Side-chain choices for a minibinder against a Roseburia family 2 glycosyl transferase

The chemical problem at this site is that greasy and charged surfaces sit side by side. The target, a family 2 glycosyl transferase from Roseburia, presents a mostly helical patch of aromatic and small nonpolar residues, bordered by lysines and arginines. A binder has to cover the nonpolar part while accommodating those positive charges. All structures and outcomes here are computed predictions, not bench measurements.

Target sequence: MCDRNKMIQVTAITAAYNAASYIENCIQSVLAQTVPCRMVIVDDASRDDTYAIAMRYAEEYPDRITVLKNEQNAGAAASRNRAVACATTPYVAILDADDWWQEDKTERQLKRLAETKADACYAGRELMHADGISTTKIVQVPETVTYHGLLKGNVIPCSSVLMRREDALQYPMTHDELHEDYIVWLSMLRDGKTFAGVNEPLLKSRLGETGKSRKKGKSARMTYGVYRYMGIPVWKAVYYFCCYAAAGCKKYAGARGKK

Starting binder, 90 residues: NLEELIDDFFLFFLEKWDEFFDKYDDDDKDDDDDDRDIYEISDYIIEFAEEVEEADDDDDDDIDEEKFYKIMKKIADFIAIMMKKARKKQ

Here is the predicted structure of the unmutated complex.
Amino acid sequence: MCDRNKMIQVTAITAAYNAASYIENCIQSVLAQTVPCRMVIVDDASRDDTYAIAMRYAEEYPDRITVLKNEQNAGAAASRNRAVACATTPYVAILDADDWWQEDKTERQLKRLAETKADACYAGRELMHADGISTTKIVQVPETVTYHGLLKGNVIPCSSVLMRREDALQYPMTHDELHEDYIVWLSMLRDGKTFAGVNEPLLKSRLGETGKSRKKGKSARMTYGVYRYMGIPVWKAVYYFCCYAAAGCKKYAGARGKK
Amino acid sequence: NLEELIDDFFLFFLEKWDEFFDKYDDDDKDDDDDDRDIYEISDYIIEFAEEVEEADDDDDDDIDEEKFYKIMKKIADFIAIMMKKARKKQ
């Protein structure tokens, strides 16, 4: 019989920075998956107990959890790329340190990939308060996405993505000054890779993000920067930004409106 | 060239866009005027997107003089609207 490690198909990829308050829940959700998963955690030179907590789990689960430590803060993109290079399974799944997964997330997404023959799979998310209690708000995702459709608004939650390790190596995350995950999804779709969605809240997304260095005052500039990085002509980039902005304005107005 | 001019102007617009929405992102605000301002901005964005899409002729990705003026005028109009609304709070 094959050894246990040869049967494991998925490695969770987690970049962690000052995540001591959250990382335990993140790790436990990977260990609780209905199909066994490996996990690579890259501690990005945290100043709190993040590394010590992660190492305690690696000591308890040496066949499942690997912890790497950056000597200095390198950012989420570089940390995720390092974790992908360390993984040995055919699939990797991205999980932010302040988020967690529903117990059957990995099983459902592997089934979805087998059914659709897609290259990558994403899922919907449930918004959680900082204390982990549900807001009851579900963010839905489409079952398919196209390159031009994604240019009009990034509907793919990064912490929900399960993809082939070979693709993660071919499309590394770069440009921390932009939306690095959006660049990867767009590049893959442009090159003919396919994505399938599971419209179930398999990702539990914690509000009050601290993982990315994304400031509110730079989000629009970063989105336009992605279009220009992708080589999109200025007037088309303006058009796609307007689509993105209109969707954001509707969301903003809806959030403030009384029902 | 015209593409560079639009790119530079649009980057200036994006800086103002981000500043504007940072100013409106206030948990304690419960002001109907603020909600109306957001709807007006949304309407302008939708109208502008439709005009840019209508000018998107699949035959040519390059910007010509007509597309340039349409884009520049709409960006300038939107900046003026945003600046007026921001200053009324002073």

In the starting model, binder helix 1 runs along target A220, Y224, V234 and F241, while helix 2 covers target Y239, C242 and the stretch out to R256. The acidic loop after helix 2 lies by target W235. Every mutation is in the binder, and each mutant is made from and compared with the current lead, initially this starting design.

1. D28G is predicted to give a binder equivalent to the current lead. Position 28 is in a binder loop, and neither the aspartate nor the glycine makes lasting contact with the target. Removing the charge probably costs little because it has no partner across the interface. The mutation is not kept.

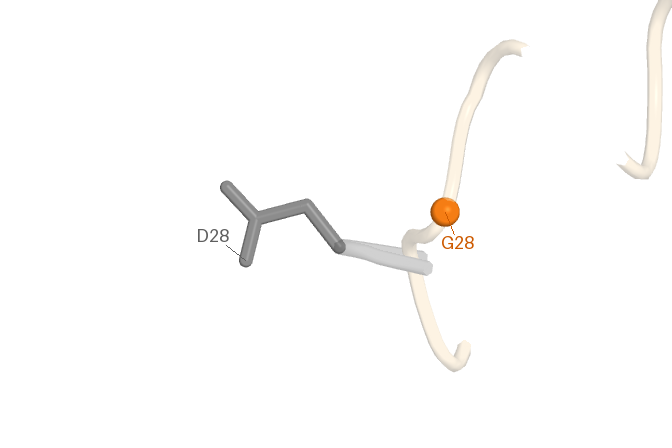
D28G with the old binder laid onto the new pose, the old side chain in gray and the new residue in orange; target residues, blue in these close-ups, are too distant to be drawn here. In every panel, a dashed line is a polar contact in that particular model; the description keeps to bonds found in a majority of the models.

2. Predicted affinity after D7Y stands far below that of the current lead. Binder D7, in helix 1, hydrogen-bonds to target Y224, forms a salt bridge with R228 and touches V234. With tyrosine there, the complex cannot be modelled confidently, so there are no new contacts to read. Losing the charge opposite R228 and adding a bulky ring are both plausible causes. D7 stays.

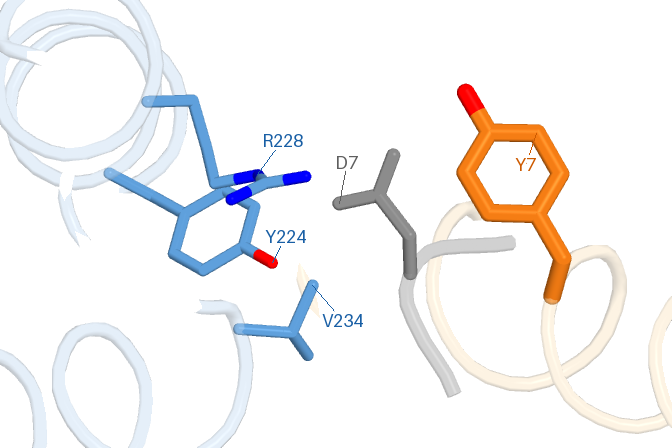
D7Y laid onto the earlier design's pose, with target Y224, R228 and V234.

3. With D35I, modelled binding comes out stronger than for the current lead. In helix 2, the binder trades a salt bridge to target R256 for nonpolar contact with the same residue. Arginine has a hydrocarbon stem, and covering it may be worth more than an exposed ion pair. Elsewhere, binder D30 reaches R256 and binder A55 and K67 reach W235, while hydrogen bonds to Y239 and W235 disappear, so the gain may not be purely local. This becomes the current lead.

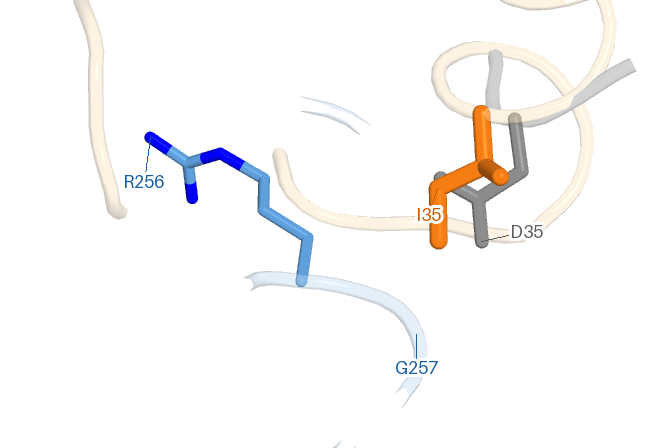
D35I with target R256 and G257.

4. D61S, in the loop after helix 2, has a neutral influence on predicted binding. The aspartate now rests against target P233, and the serine touches W235 instead, while binder A55 and K67 lose touch with that tryptophan. This looks like an even reshuffling of edge contacts. The lead is unchanged.

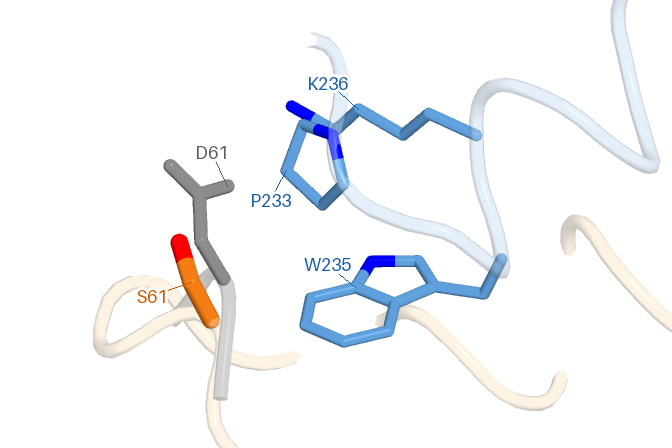
D61S with target P233, W235 and K236.

5. D7Y, this time on top of D35I, appears to compromise predicted binding severely. The aspartate again gives up its hydrogen bond to target Y224, its salt bridge with R228 and its contact with V234, and again no reliable placement emerges. The change in helix 2 evidently cannot make up for this one, and D7Y is discarded.

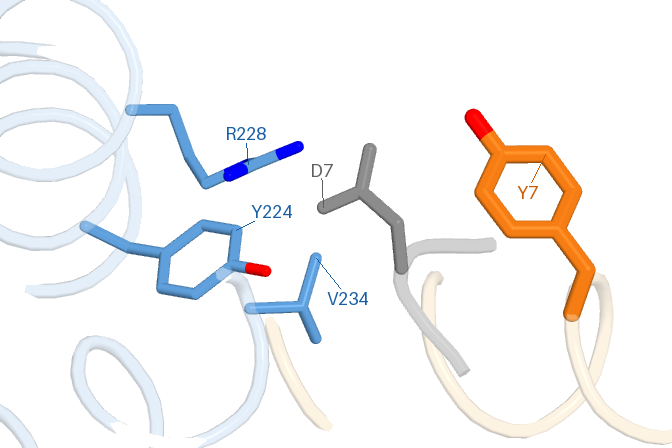
D7Y overlaid on the pose of the earlier design, beside target Y224, R228 and V234.

6. Bottom line on E15D with D18E: predicted binding is about the same. Both sit in helix 1. Binder E15 only grazes target R221, whereas D15 forms a salt bridge with it. E18 also pairs with R221 and still touches G217, but lacks the aspartate's contacts with K218 and A220. The new ion pairs may simply offset the lost close fit, though the two mutations cannot be judged separately. Neither is kept.

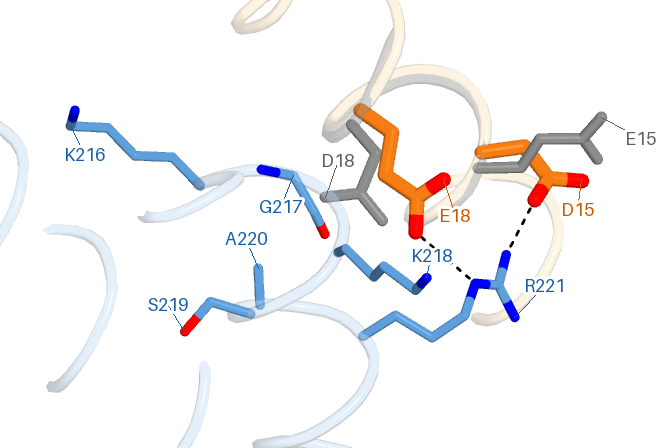
E15D and D18E with the target stretch from K216 to R221.

7. Relative to the current lead, D7E is predicted to make a better binder. Glutamate preserves the hydrogen bond to target Y224, the salt bridge with R228 and the contact with V234, and it also lies against Y224. The extra methylene seems to add packing without sacrificing the carboxylate, which tyrosine could not supply. Farther off, binder D25 pairs with target K216 and some contacts with W235 lapse. D7E joins the lead.

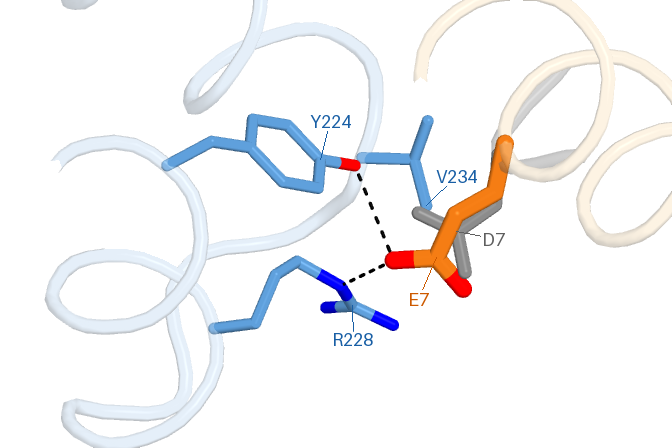
D7E with target Y224, R228 and V234.

8. Computed affinity after A49F stands below that of the current lead. Binder A49, in helix 2, sits against target Y239. The phenylalanine contacts A246 instead, and the binder settles in a different position, with D30 losing its hold on target Y252 and R256. The likely reading is that the ring does not fit comfortably where the methyl group did. Alanine stays.

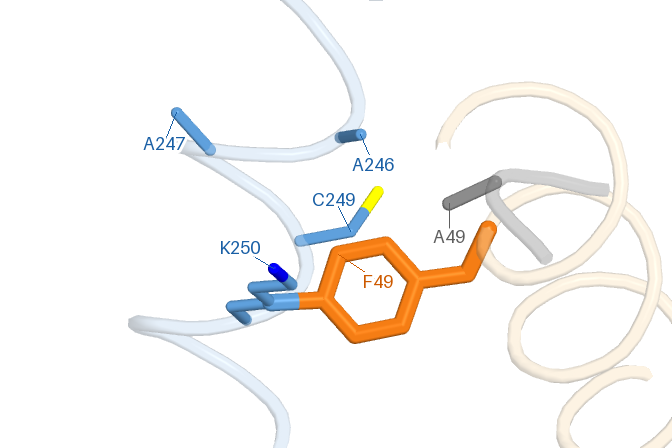
A49F with the old binder laid onto the new pose, showing target A246, A247, C249 and K250.

9. With F21K, predicted binding comes out weaker than for the current lead. The helix 1 phenylalanine lies against target C249, while the lysine finds no stable partner. Binder D25 also lets go of K216, and D30 loses its hydrogen bond to Y252. A flexible cation is probably a poor substitute for a ring over nonpolar surface, particularly on such a basic site. F21 is retained.

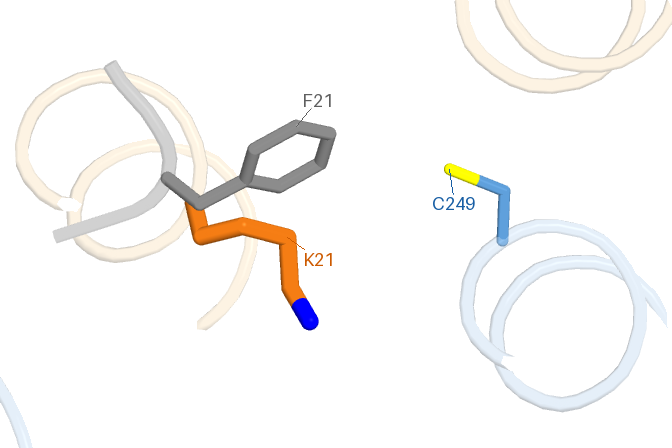
F21K with target C249.

10. D18Q with D25E, both in helix 1, strongly disfavors binding in the prediction. In the lead, binder D18 nestles against target G217, K218 and A220 and hydrogen-bonds to the backbone of S219, A220 and R221. Binder D25 forms a salt bridge with K216 and a backbone hydrogen bond to K212. The mutant gives no trustworthy complex. A carboxylate suits the exposed backbone NH groups at the start of a helix, so neutralizing position 18 is a reasonable suspect, but D25E could contribute. Both are dropped.

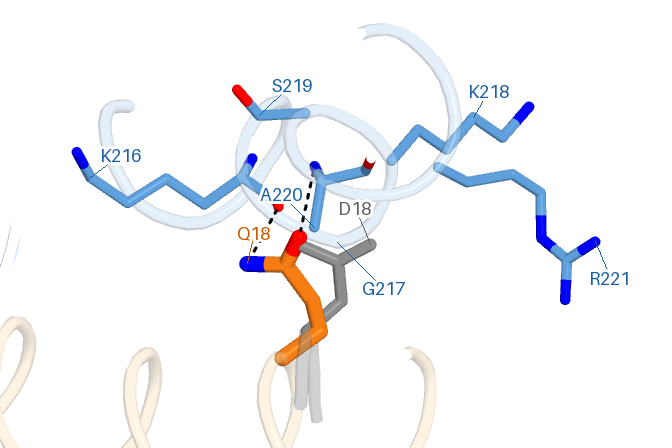
D18Q with the target stretch from K216 to R221.

11. A49G with D60M appears to compromise modelled binding. Glycine gives up the alanine's contact with target Y239 and only brushes A246. In the loop, the methionine reaches K236 and Y240, where the aspartate had just skimmed W235. The binder also moves, separating its W17 from target C249 and its D25 from K216. Glycine removes a packing group and tends to destabilize helices, but the paired mutation leaves the cause uncertain. Neither goes forward.

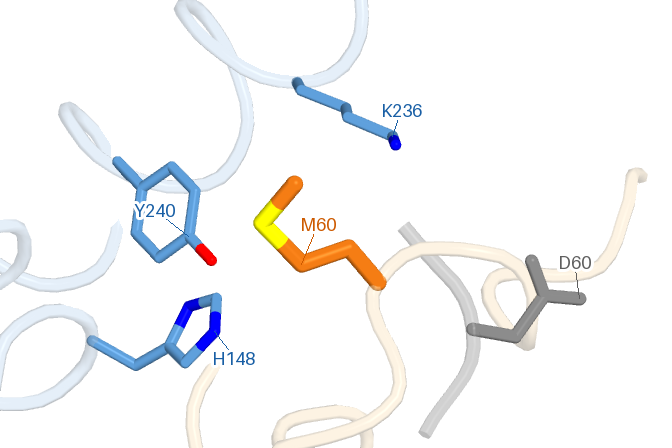
D60M with the old binder laid onto the new pose, showing target H148, K236 and Y240.

12. Bottom line on E3I with D56E: improved predicted binding. Near the start of helix 1, binder E3 touches target V234 and hydrogen-bonds to its backbone; isoleucine loses that bond but covers both V234 and W235. In the loop, E56 gives up the aspartate's hydrogen bond to W235, still leans on the ring and extends to K236. Binder V52 and A55 also regain W235, although D25 loses K216 and F13 loses F241. Better burial of the tryptophan is a plausible explanation, without credit to either mutation alone. Both enter the lead.

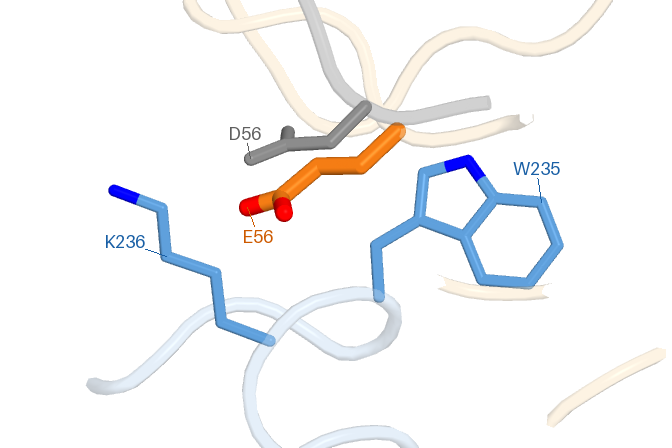
D56E with target W235 and K236.

13. Relative to the current lead, I6L makes a better binder by prediction. This helix 1 side chain switches from target W235 to V234, with no other contact changes. That swap alone hardly explains the gain. Leucine generally suits a helix better than beta-branched isoleucine, and its shape may fit better alongside binder I3. The mutation is carried forward.

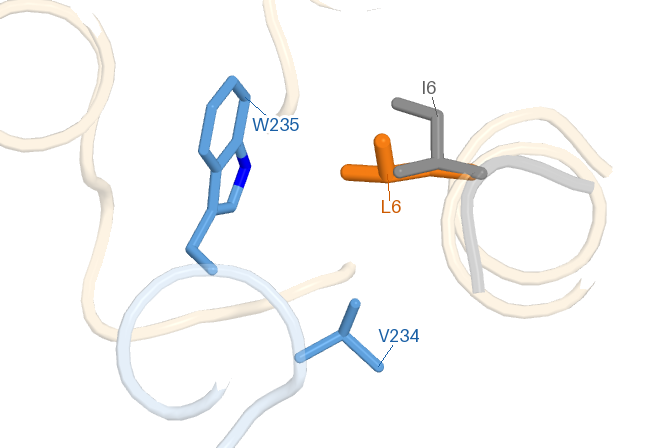
I6L with target V234 and W235.

14. Expected affinity after W17Y stands below that of the current lead. The helix 1 tryptophan spans target A220, F241, A245 and C249, and tyrosine reaches all but C249. Binder F13 and L14 gain contacts, but I46, F48 and A49 in helix 2 lose theirs with target A246, V238 and Y239. The larger ring may both fill this surface and help seat the neighboring helix. W17 stays.

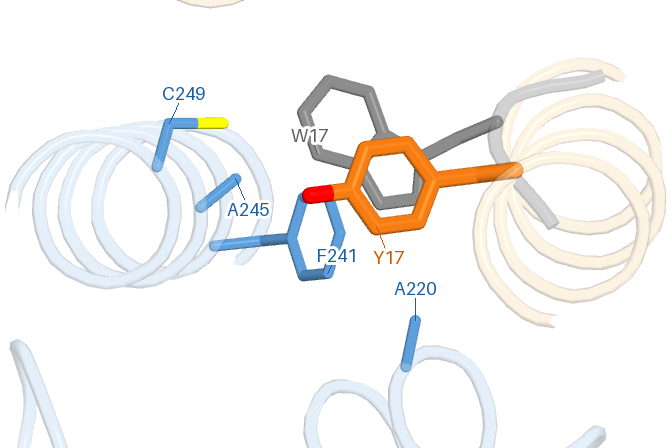
W17Y with target A220, F241, A245 and C249.

15. With A49F on this newer background, computed binding comes out far weaker than for the current lead. Here the ring keeps the contact with target Y239 and adds V238, while binder I46 loses A246 and E56 loses K236. Those changes, alongside small gains in helix 1, do not explain so large a drop. Crowding between the helices remains a reasonable inference for both phenylalanine mutants. The mutation is rejected.

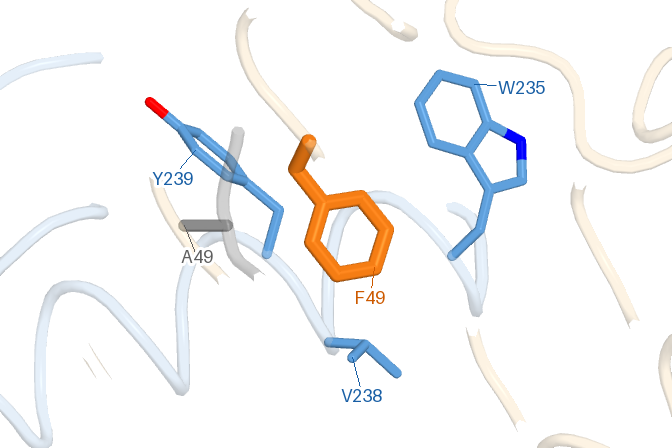
A49F with the old binder laid onto the new pose, showing target W235, V238 and Y239.

16. D22E, in helix 1, has a neutral influence on modelled binding. The aspartate touches target K216 and hydrogen-bonds to the backbone of G217, whereas glutamate makes only glancing contact with either. Binder D18 picks up S219, and E56 slips off W235. The bond to G217 is apparently dispensable, at least while the charge remains. The lead keeps D22.

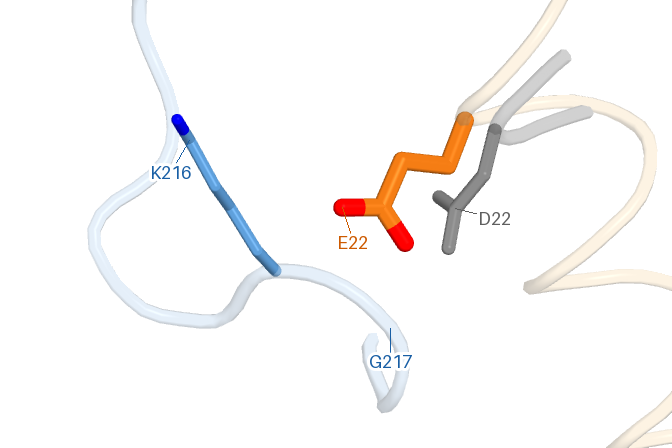
D22E with target K216 and G217.

17. D18Y with D57Y appears to compromise predicted binding severely. Binder D18 had been tucked against target G217, K218 and A220, bonding to the backbone of A220 and R221, while loop residue D57 only grazed W235. No dependable pose is found for the mutant. Position 18 is the likelier culprit, since this result and mutant 10 both follow loss of its carboxylate, while the pair containing D18E was tolerated. It was never changed alone, though. Neither mutation is kept.

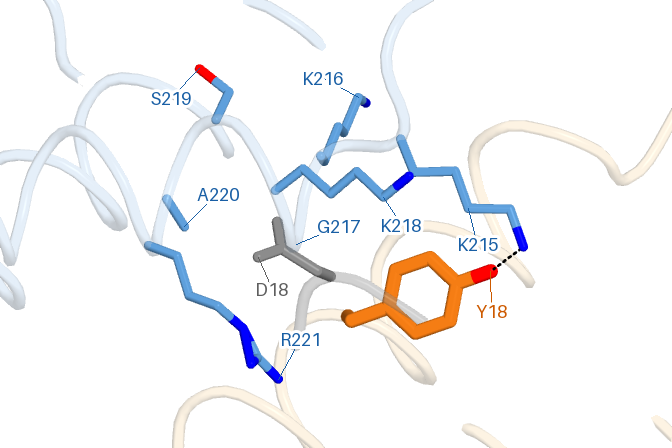
D18Y with the target stretch from K215 to R221.

The best design overall is mutant 13, carrying E3I, I6L, D7E, D35I and D56E. Its interface is modelled with confidence, and it is predicted to bind far better than the starting design.

Final binder: NLIELLEDFFLFFLEKWDEFFDKYDDDDKDDDDDIRDIYEISDYIIEFAEEVEEAEDDDDDDIDEEKFYKIMKKIADFIAIMMKKARKKQ

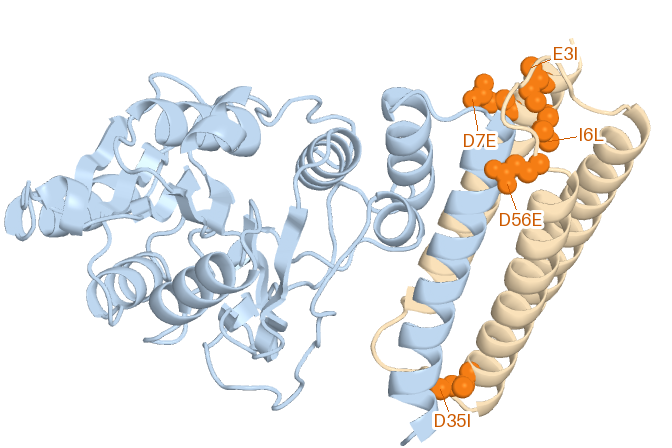
The whole final complex, with the target in pale blue, the binder in pale orange and the side chains that differ from the start as orange spheres.

So what does this target want? The predictions favor a nonpolar center with well-placed acids at its edge. Binder position 7 does best as glutamate, pairing with target R228 while bonding to and lying against Y224. Position 18 appears to need a carboxylate near target A220 and R221, although that evidence comes only from double mutants. Between them, binder F10, L11 and L14 cover target Y224 and F241; these were not varied.

The models prefer tryptophan at binder position 17, spanning target A220 to C249, and phenylalanine over lysine at 21. They favor alanine at 49 against target Y239, leucine at 6 against V234, and the combination of I3 and E56 around W235. Not every basic residue calls for an acid, since isoleucine at 35 does better against target R256 than aspartate.

The changes to avoid, by these predictions, are bulky rings at binder positions 7 and 49, a smaller ring at 17, a positive charge at 21, and probably glycine at 49 or a neutral side chain at 18. The substitutions tried at 22, 28 and 61 make little computed difference.